A binder for this site on a GNAT family N-acetyltransferase from Thermoprotei faces a mixed surface. Neighbouring strands display aromatic and aliphatic side chains among acidic and basic ones, and a short loop exposes its backbone. The binder has to cover the nonpolar patches while giving partners to the polar groups it takes away from water.

The target sequence is: MTEVVRRGSVYYVRFSDGSKAYLAFEIEGNVMKLLETYTPPRYRGKGYAKLLVERAIRDAKAQGLKVYPVCSYAVYYFIKNPSERDVLVSPLPGMSDEELEKLFKERIKEERQRKA

The starting binder is a nanobody: QVQLVESGGGLVQAGGSLRLSCAASERISSDYSMGWFRQAPGKEREFVAAIVWRFGSTDYADSVKGRFTISRDNNKNTISLQMNSLKPEDTAVYYCAASPRSYARLFEDDVAHWGQGTQVTVSS

Here is the predicted structure of the unmutated complex.
């Protein structure tokens, strides 16, 4: 089952074993912040994080919101999808690929330190 | 083992206020969310409110939005639920819950730790 469900502040896909891939978000003013993605280990590499982020972007556009990528995967998504960057809150749409790659590495570092 | 201890329940007249607190026995990982469920007589247990430690993001059941406010005290490993404009329909046992998910919507099957529950009774 690949249906993305939204409940309050989370988008998720529920798997048959009861686990979930999810994207946690928050809306503050006119900005949807993409806070955290998680995919259970046995379901990684199958595109669920992409599916979740794409659903959030669709909803943000439909609601006239800008997007701010907090988690590393959300930053990575926009590195890989330059044509989607216009939805990002300023000044992110004007950032170079190099600046976005630096941001991605910083978010990865922050996430690794938090898990320690 | 993390233990959750609720306090602040009791009897109150409709329109009144109560403040619930839930203290965790140990420091909670910033990746956790905490919040409340409630169960009224003859009904299934339902989500009330939750907050994510790291982000401070909150979510509420539609039935309590605008009346209840959840907050956290990072220094005391404590969350609080301020309940205003209480209605008889809010009568229930309120359970503190902690989940290792970093989003503010709690699902029962994700709850890792439950409190013992505290009774809230709202008289008409």
């Amino acid at each position: 089952m690949t249906e993305v469900v939204r409940r309050g502040s989370v988008y998720y896909v529920r798997f048959s074993d009861g686990s979930k891939a999810y994207l946690a978000f928050e809306i503050e003013g006119n900005v949807m912040k993409l806070l955290e993605t998680y995919t259970p280990p046995r379901y990684r590499g199958k595109g669920y994080a992409k599916l979740l982020v794409e659903r959030a972007i669709r909803d943000a556009k439909a609601q006239g919101l800008k997007v701010y990528p907090v988690c590393s995967y959300a930053v990575y998504y926009f590195i890989k999808n330059p044509s989607e960057r216009d939805v990002l809150v300023s000044p992110l749409p004007g950032m170079s690929d190099e600046e976005l790659e630096k941001l991605f590495k910083e978010r990865i570092k922050e996430e690794r330190q938090r898990k320690a | 083992q993390v233990q959750l201890v609720e306090s602040g329940g009791g009897l109150v007249q409709a329109g009144g206020s109560l403040r619930l607190s839930c203290a965790a026995s140990e420091r909670i990982s910033s990746d956790y969310s905490m919040g409340w469920f409630r169960q009224a007589p003859g009904k299934e247990r339902e989500f009330v409110a939750a907050i994510v430690w790291r982000f401070g993001s909150t979510d509420y059941a539609d039935s309590v939005k605008g009346r209840f406010t959840i907050s956290r005290d990072n220094n005391k490993n404590t969350i609080s639920l301020q309940m205003n404009s209480l209605k008889p329909e809010d009568t229930a046992v309120y359970y503190c819950a902690a989940s290792p998910r970093s989003y503010a919507r709690l699902f029962e099957d994700d709850v890792a730790h439950w409190g013992q529950g505290t009774q809230v009774t709202v008289s008409s």

All structures and binding outcomes here are predictions, with no measurements behind them. Residues are numbered sequentially along each chain, not by an antibody scheme.

At the start, the binder's CDR2 pairs Arg54 with target Glu36, rests Phe55 against target Leu35 and hydrogen-bonds Asp59 to the backbone of target Ser9. In CDR3, Tyr103 and Phe107 cover a patch that includes target Val10, Tyr12 and Tyr22. Each variant carries mutations in the binder and is compared with the parent sequence, the best design up to that point.

Problem: If Ser57Arg is the only difference from the parent sequence, does binding remain the same?

Solution: No, it is predicted to decrease sharply, and the parent sequence stays. Ser57 in CDR2 only grazes target Glu26 and Leu35. An arginine might seem a natural partner for that glutamate, but the variant has no reliable docked arrangement, which suggests that the long cation is hard to accommodate in these surroundings.

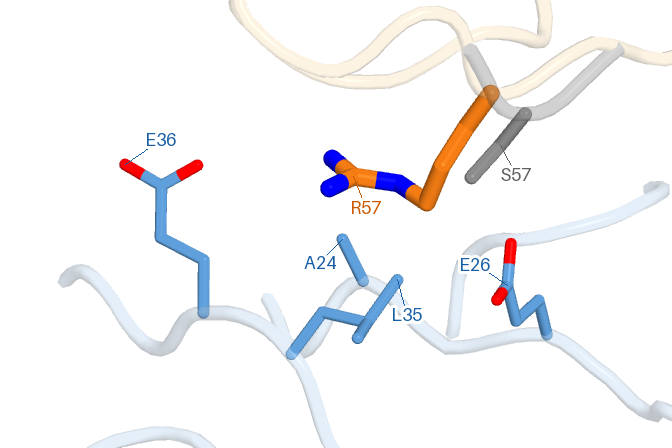
Ser57Arg near target Glu26, Leu35 and Glu36, with the old side chain gray, the new one orange and target residues blue. Only one of the repeated predictions is pictured each time, with dashes for its possible hydrogen bonds; the text goes by what most predictions agree on, which may be fewer bonds.

Problem: What happens to binding in the Trp53Glu variant?

Solution: It is predicted to go up, and Glu53 joins the parent sequence. Neither the bulky tryptophan nor the acidic glutamate at this CDR2 position touches the target consistently, so the contacts do not explain the gain.

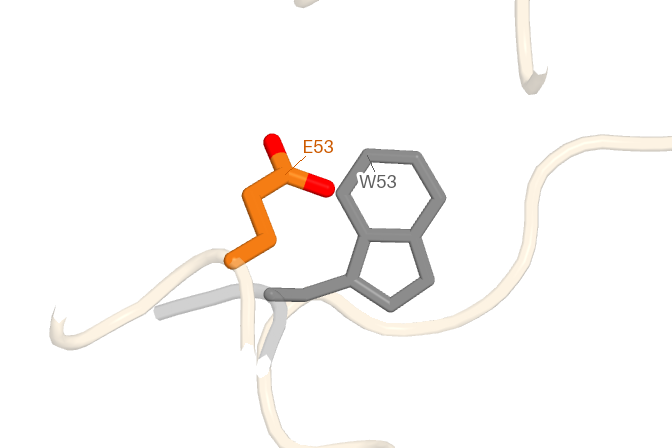
Trp53Glu, with no target residue close enough to be drawn.

Problem: If Ser57Arg goes into the binder now that it carries Glu53, is the complex more or less stable?

Solution: Much less stable, by prediction, so the serine stays. In this parent sequence Ser57 lies against target Glu26, whereas the arginine variant again cannot be placed with confidence. An extra negative charge in the same loop is evidently no remedy.

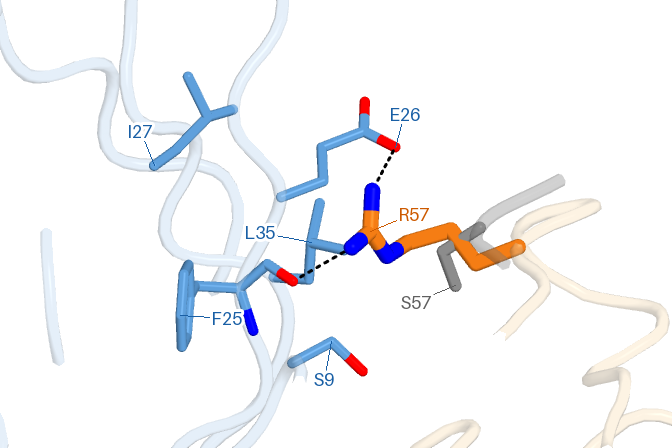
Ser57Arg near target Ser9, Phe25, Glu26 and Leu35.

Problem: Could you say whether Arg54Asn is a favourable change for binding the target?

Solution: It is computed to be unfavourable and is dropped. Arg54 forms a salt bridge with target Glu36 and lies against target Arg114 despite their like charges. Asparagine removes that repulsion and hydrogen-bonds to Glu36, while binder Asp59 gains a hydrogen bond to target Ser9. The lost charge pair and packing seem to be worth more.

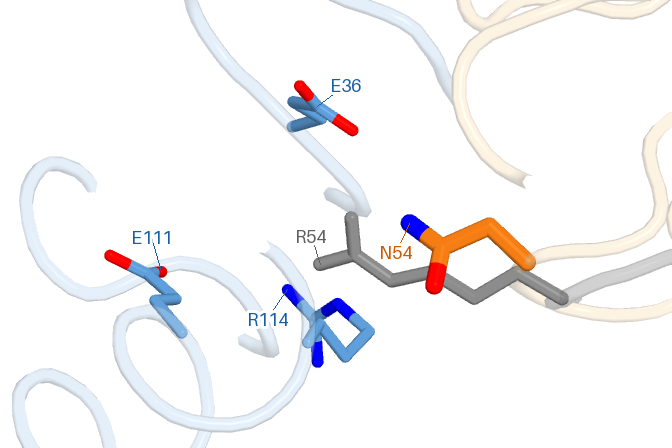
Arg54Asn with target Glu36, Glu111 and Arg114.

Problem: Thr58Val/Asp59Asn/Tyr103Pro: keep or toss, binding-wise?

Solution: Toss; predicted binding worsens greatly, and no dependable complex emerges. Thr58 has no lasting target contact, but Asp59 holds the target's Gly8 and Ser9, and Tyr103 covers target Val10, Tyr22 and Ala24. Asparagine removes a charge, and proline removes an aromatic ring while constraining the backbone. Either could be costly, though the mutations are not separated.

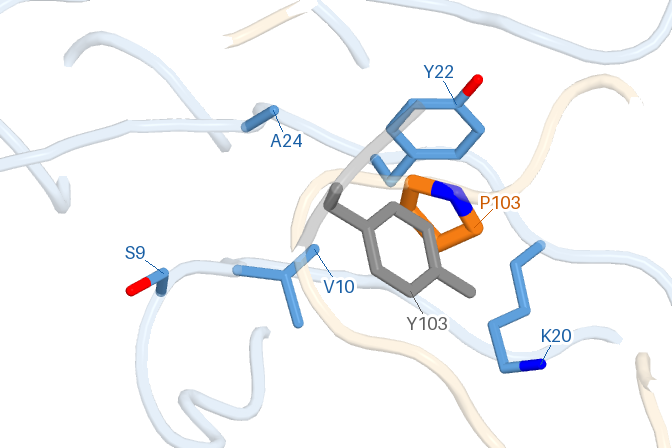
Tyr103Pro laid onto the parent's pose, near target Val10, Tyr22 and Ala24.

Problem: Does the Gly56Lys/Ser57Arg/Arg105Val variant bind more tightly or more loosely than the parent sequence?

Solution: More tightly, as modelled, and all three mutations carry forward. Lys56, like the glycine before it, makes no persistent contact. Where Ser57 lay against target Glu26, Arg57 hydrogen-bonds to the backbone and side chain of target Ser9 and leans on target Leu35. In CDR3, Arg105 only brushed target Arg7, Gly8 and Val10, whereas Val105 nestles against Val10 and Tyr22, a plausible home for a small nonpolar group.

The binder also shifts. Its framework Phe47 meets target Arg7 and its Asp59 adds a hydrogen bond to target Ser9, while its Ser102 releases target Glu36 and its Tyr103 leaves target Val10 and Ala24. This variant alone cannot apportion the credit.

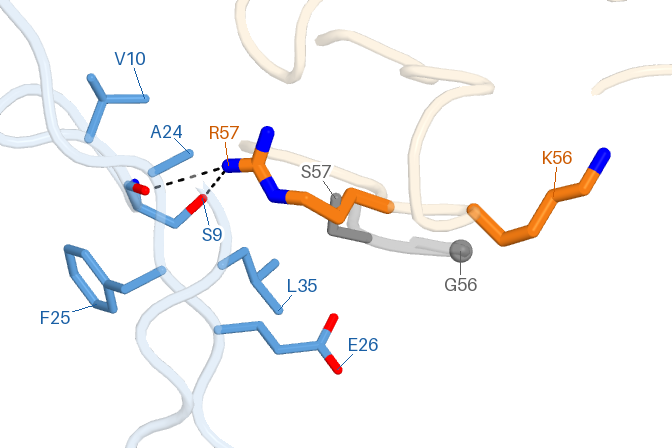
Ser57Arg and Gly56Lys near target Ser9, Phe25, Glu26 and Leu35.

Problem: If Arg54Asn/Asp59Thr/Tyr103Leu is all that differs from the parent sequence, does binding remain the same?

Solution: No, it is expected to fall steeply, and the variant, which finds no convincing fit, is discarded. It alters the Arg54 salt bridge to target Glu36, the Asp59 hydrogen bonds to target Ser9 and the Tyr103 contact with target Tyr22. Arg54Asn is unfavourable alone in an earlier background and may contribute here.

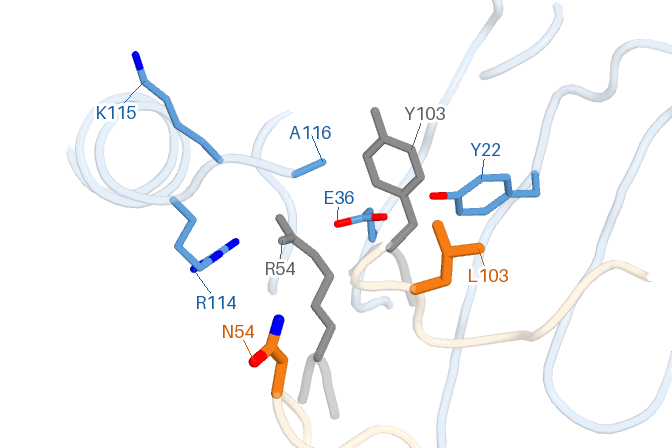
Arg54Asn and Tyr103Leu laid onto the parent's pose, near target Tyr22, Glu36 and Arg114.

Problem: What happens to binding in the Asp59Gln/Leu106Arg/Phe107Leu variant?

Solution: It is predicted to go far down, with no trustworthy placement, so the parent sequence stands. Besides replacing Asp59, the variant puts a cation where the Leu106 backbone hydrogen-bonds to target Arg7. It also removes the Phe107 ring from target Tyr12, Lys20 and Tyr22. Disturbed hydrogen bonds, repulsion and poorer packing are all possible causes.

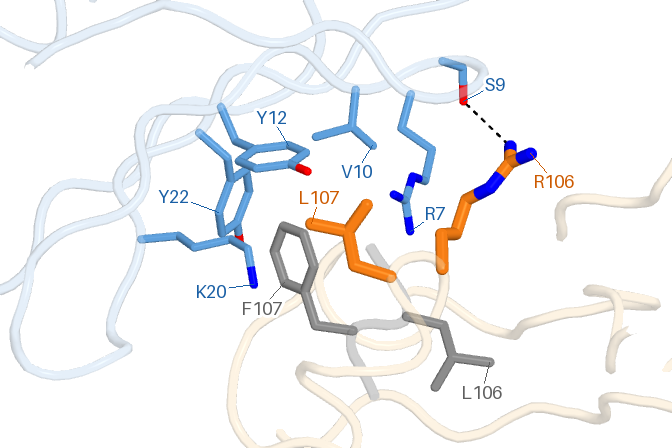
Phe107Leu and Leu106Arg near target Arg7, Tyr12, Lys20 and Tyr22.

Problem: If Arg57Ser goes into the binder, is the complex more or less stable?

Solution: Less stable in the prediction, so Arg57 stays. Serine merely skims target Glu26, giving up the hydrogen bonds to target Ser9 and the contact with target Leu35. The arginine that is harmful in earlier backgrounds therefore helps in this one, probably because its reach can now be put to use.

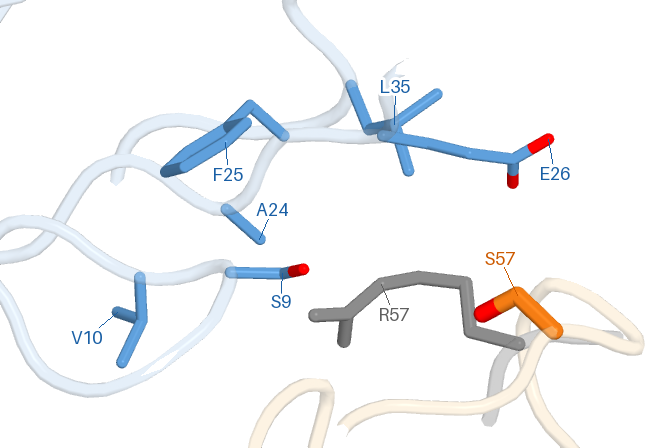
Arg57Ser near target Ser9, Glu26 and Leu35.

Problem: Is Phe55Ala/Ser102Arg a favourable change for binding the target?

Solution: No, it is computed to be strongly unfavourable, lacks a well-defined complex and is set aside. Phe55 lies across target Leu35, Glu36 and Arg114, a surface that alanine's methyl group could hardly cover. Ser102 in CDR3 has no regular contact, so the lost ring is the likelier cause, though it is not tested alone.

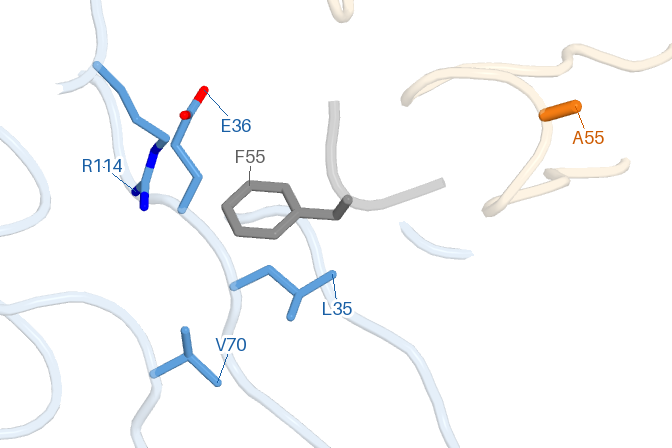
Phe55Ala laid onto the parent's pose, near target Leu35, Glu36, Val70 and Arg114.

Problem: Val105Arg: keep or toss?

Solution: Toss; modelled binding is far worse, and the binder no longer docks reliably. A long cation replaces the compact valine that fits against target Val10 and Tyr22. Both single Ser57Arg variants also have arginine at 57 and 105 together, which suggests that the two crowd or repel each other over this part of the target.

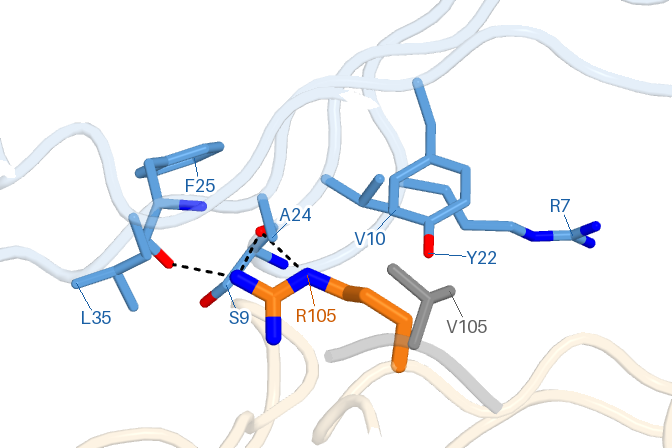
Val105Arg near target Arg7, Ser9, Val10 and Tyr22.

Problem: Does the Asp59Leu variant hold the target more tightly or more loosely than the parent sequence does?

Solution: Far more loosely, by prediction, so Asp59 is retained. Its carboxylate hydrogen-bonds to both the backbone and the side chain of target Ser9. Leucine has a similar branched shape but no polar atoms in its side chain, and the variant has no credible bound position. Polar pairing appears to be what this loop requires.

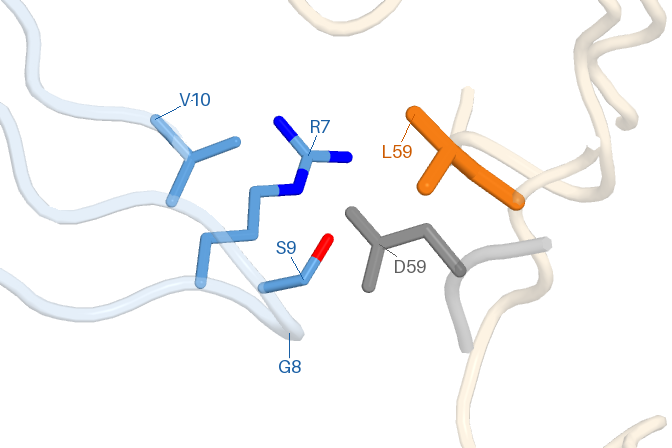
Asp59Leu beside target Arg7, Gly8, Ser9 and Val10.

Problem: With Phe55Trp/Asp59Glu as the only difference from the parent sequence, does binding remain the same?

Solution: No, computed binding decreases greatly, and neither mutation is kept. Trp55 still touches target Leu35, reaches Val70 and hydrogen-bonds to Glu36, but leaves Arg114. Glu59 keeps the bond to the side chain of target Ser9 and loses the one to its backbone. The binder shifts, and its Arg57 trades the Ser9 backbone and Leu35 for a salt bridge with target Glu26. These conservative enlargements seem to disturb the fit around Ser9 more than the new contacts can repay.

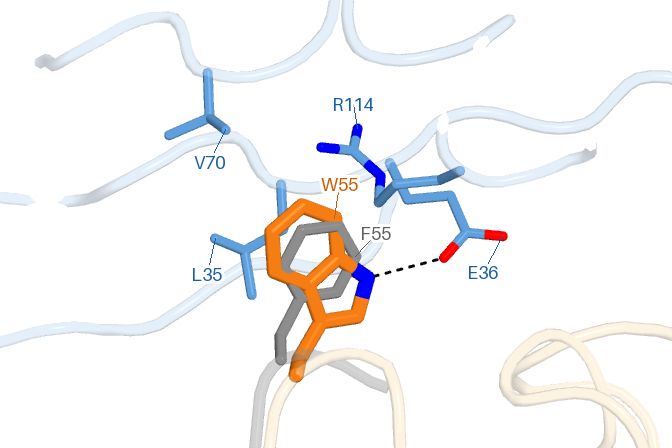
Phe55Trp with target Leu35, Glu36, Val70 and Arg114.

Problem: What happens to binding in the Arg57Asn/Asp59Thr/Tyr103Met variant?

Solution: It is expected to drop a long way, leaving the parent sequence unchanged. Both side chains that hydrogen-bond to target Ser9 are replaced, along with the ring that meets target Tyr22, and the docking becomes uncertain. Shorter, neutral asparagine and threonine may be unable to rebuild that network.

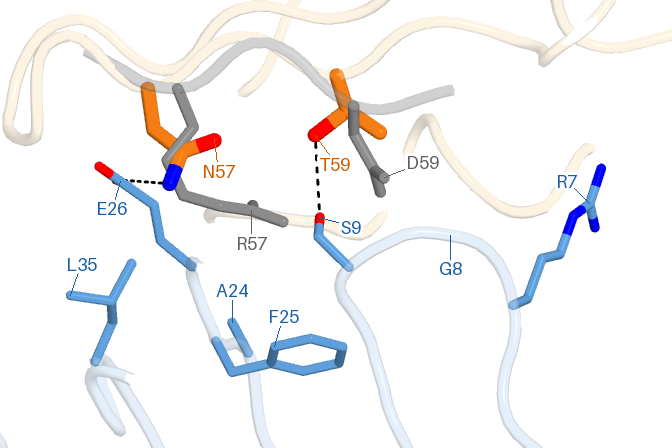
Arg57Asn and Asp59Thr near target Gly8, Ser9, Phe25 and Leu35.

Problem: If Ser102Arg/Tyr103Arg goes into the binder, is the complex more or less stable?

Solution: More stable, as predicted, and both mutations enter the parent sequence. Position 102 has no sustained contact before or after. Arg103 keeps the tyrosine's contact with target Tyr22 and adds target Tyr38. Arginine's flat, positive end group often sits well against aromatic rings, which may explain the gain, although neither mutation is isolated.

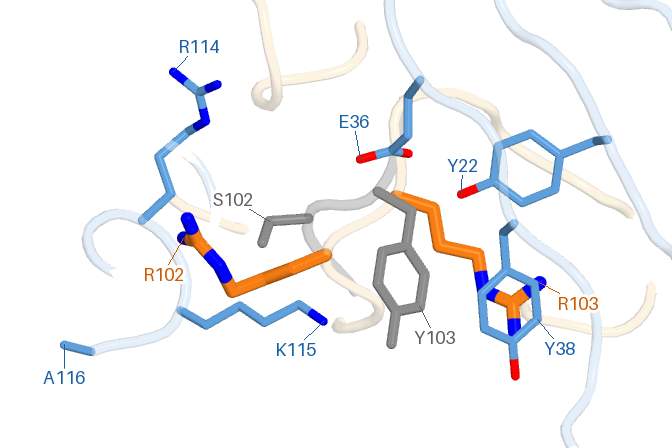
Tyr103Arg and Ser102Arg near target Tyr22, Glu36 and Tyr38.

Problem: Could you say whether Arg102Phe/Arg103Phe/Val105Arg favours binding?

Solution: It is predicted to be highly unfavourable, gives no secure binding geometry and is rejected. Arg102 has no firm contact to lose, but Arg103 is taken from target Tyr22 and Tyr38, and Val105 from target Val10 and Tyr22. Val105Arg is very damaging alone in the preceding parent, so little can be inferred about the phenylalanines.

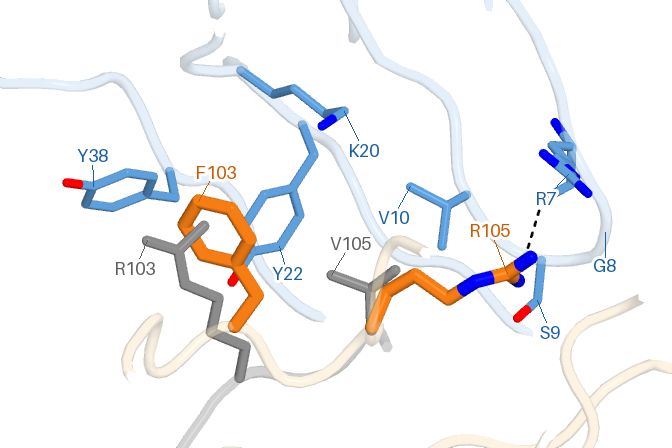
Arg103Phe and Val105Arg near target Val10, Tyr22 and Tyr38.

The best design overall carries Trp53Glu/Gly56Lys/Ser57Arg/Ser102Arg/Tyr103Arg/Arg105Val. It is predicted to bind far better than the starting nanobody, with a confidently modelled interface.

Its sequence is: QVQLVESGGGLVQAGGSLRLSCAASERISSDYSMGWFRQAPGKEREFVAAIVERFKRTDYADSVKGRFTISRDNNKNTISLQMNSLKPEDTAVYYCAASPRRRAVLFEDDVAHWGQGTQVTVSS

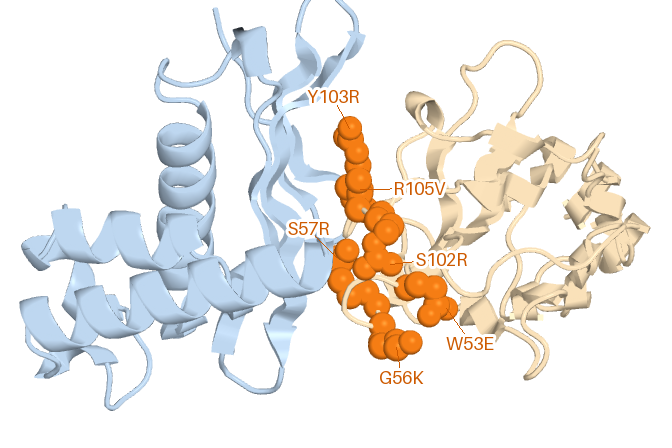
The final complex, with the target pale blue, the binder pale orange and side chains that differ from the start as orange spheres.

For this target, the predictions favour a precise polar grip on the Ser9 loop. Binder Asp59 supplies a short carboxylate, and binder Arg57 a long hydrogen-bond donor that also reaches the backbone of target Phe25 in the final complex. Nearby, they favour a cation at binder position 54 for target Glu36 and, on evidence from combined mutations only, phenylalanine at 55 over target Leu35.

In CDR3, the favoured arrangement has compact, nonpolar Val105 against target Val10 and Tyr22, Arg103 against target Tyr22 and Tyr38, and aromatic Phe107 over target Val10, Tyr12, Lys20 and Tyr22. Salt bridges from binder Asp62 to target Arg6 and from binder Asp109 to target Lys20 are modelled but untested, and binder Glu53 is favoured for reasons the contacts do not reveal.

The predictions argue against a nonpolar side chain at 59, against giving up the charge at 54, and against arginine at both 57 and 105. Every variant that replaces Asp59 fares far worse, while the value of Arg57 appears to depend on what sits at 105, so those two positions, 57 and 105, are best chosen together.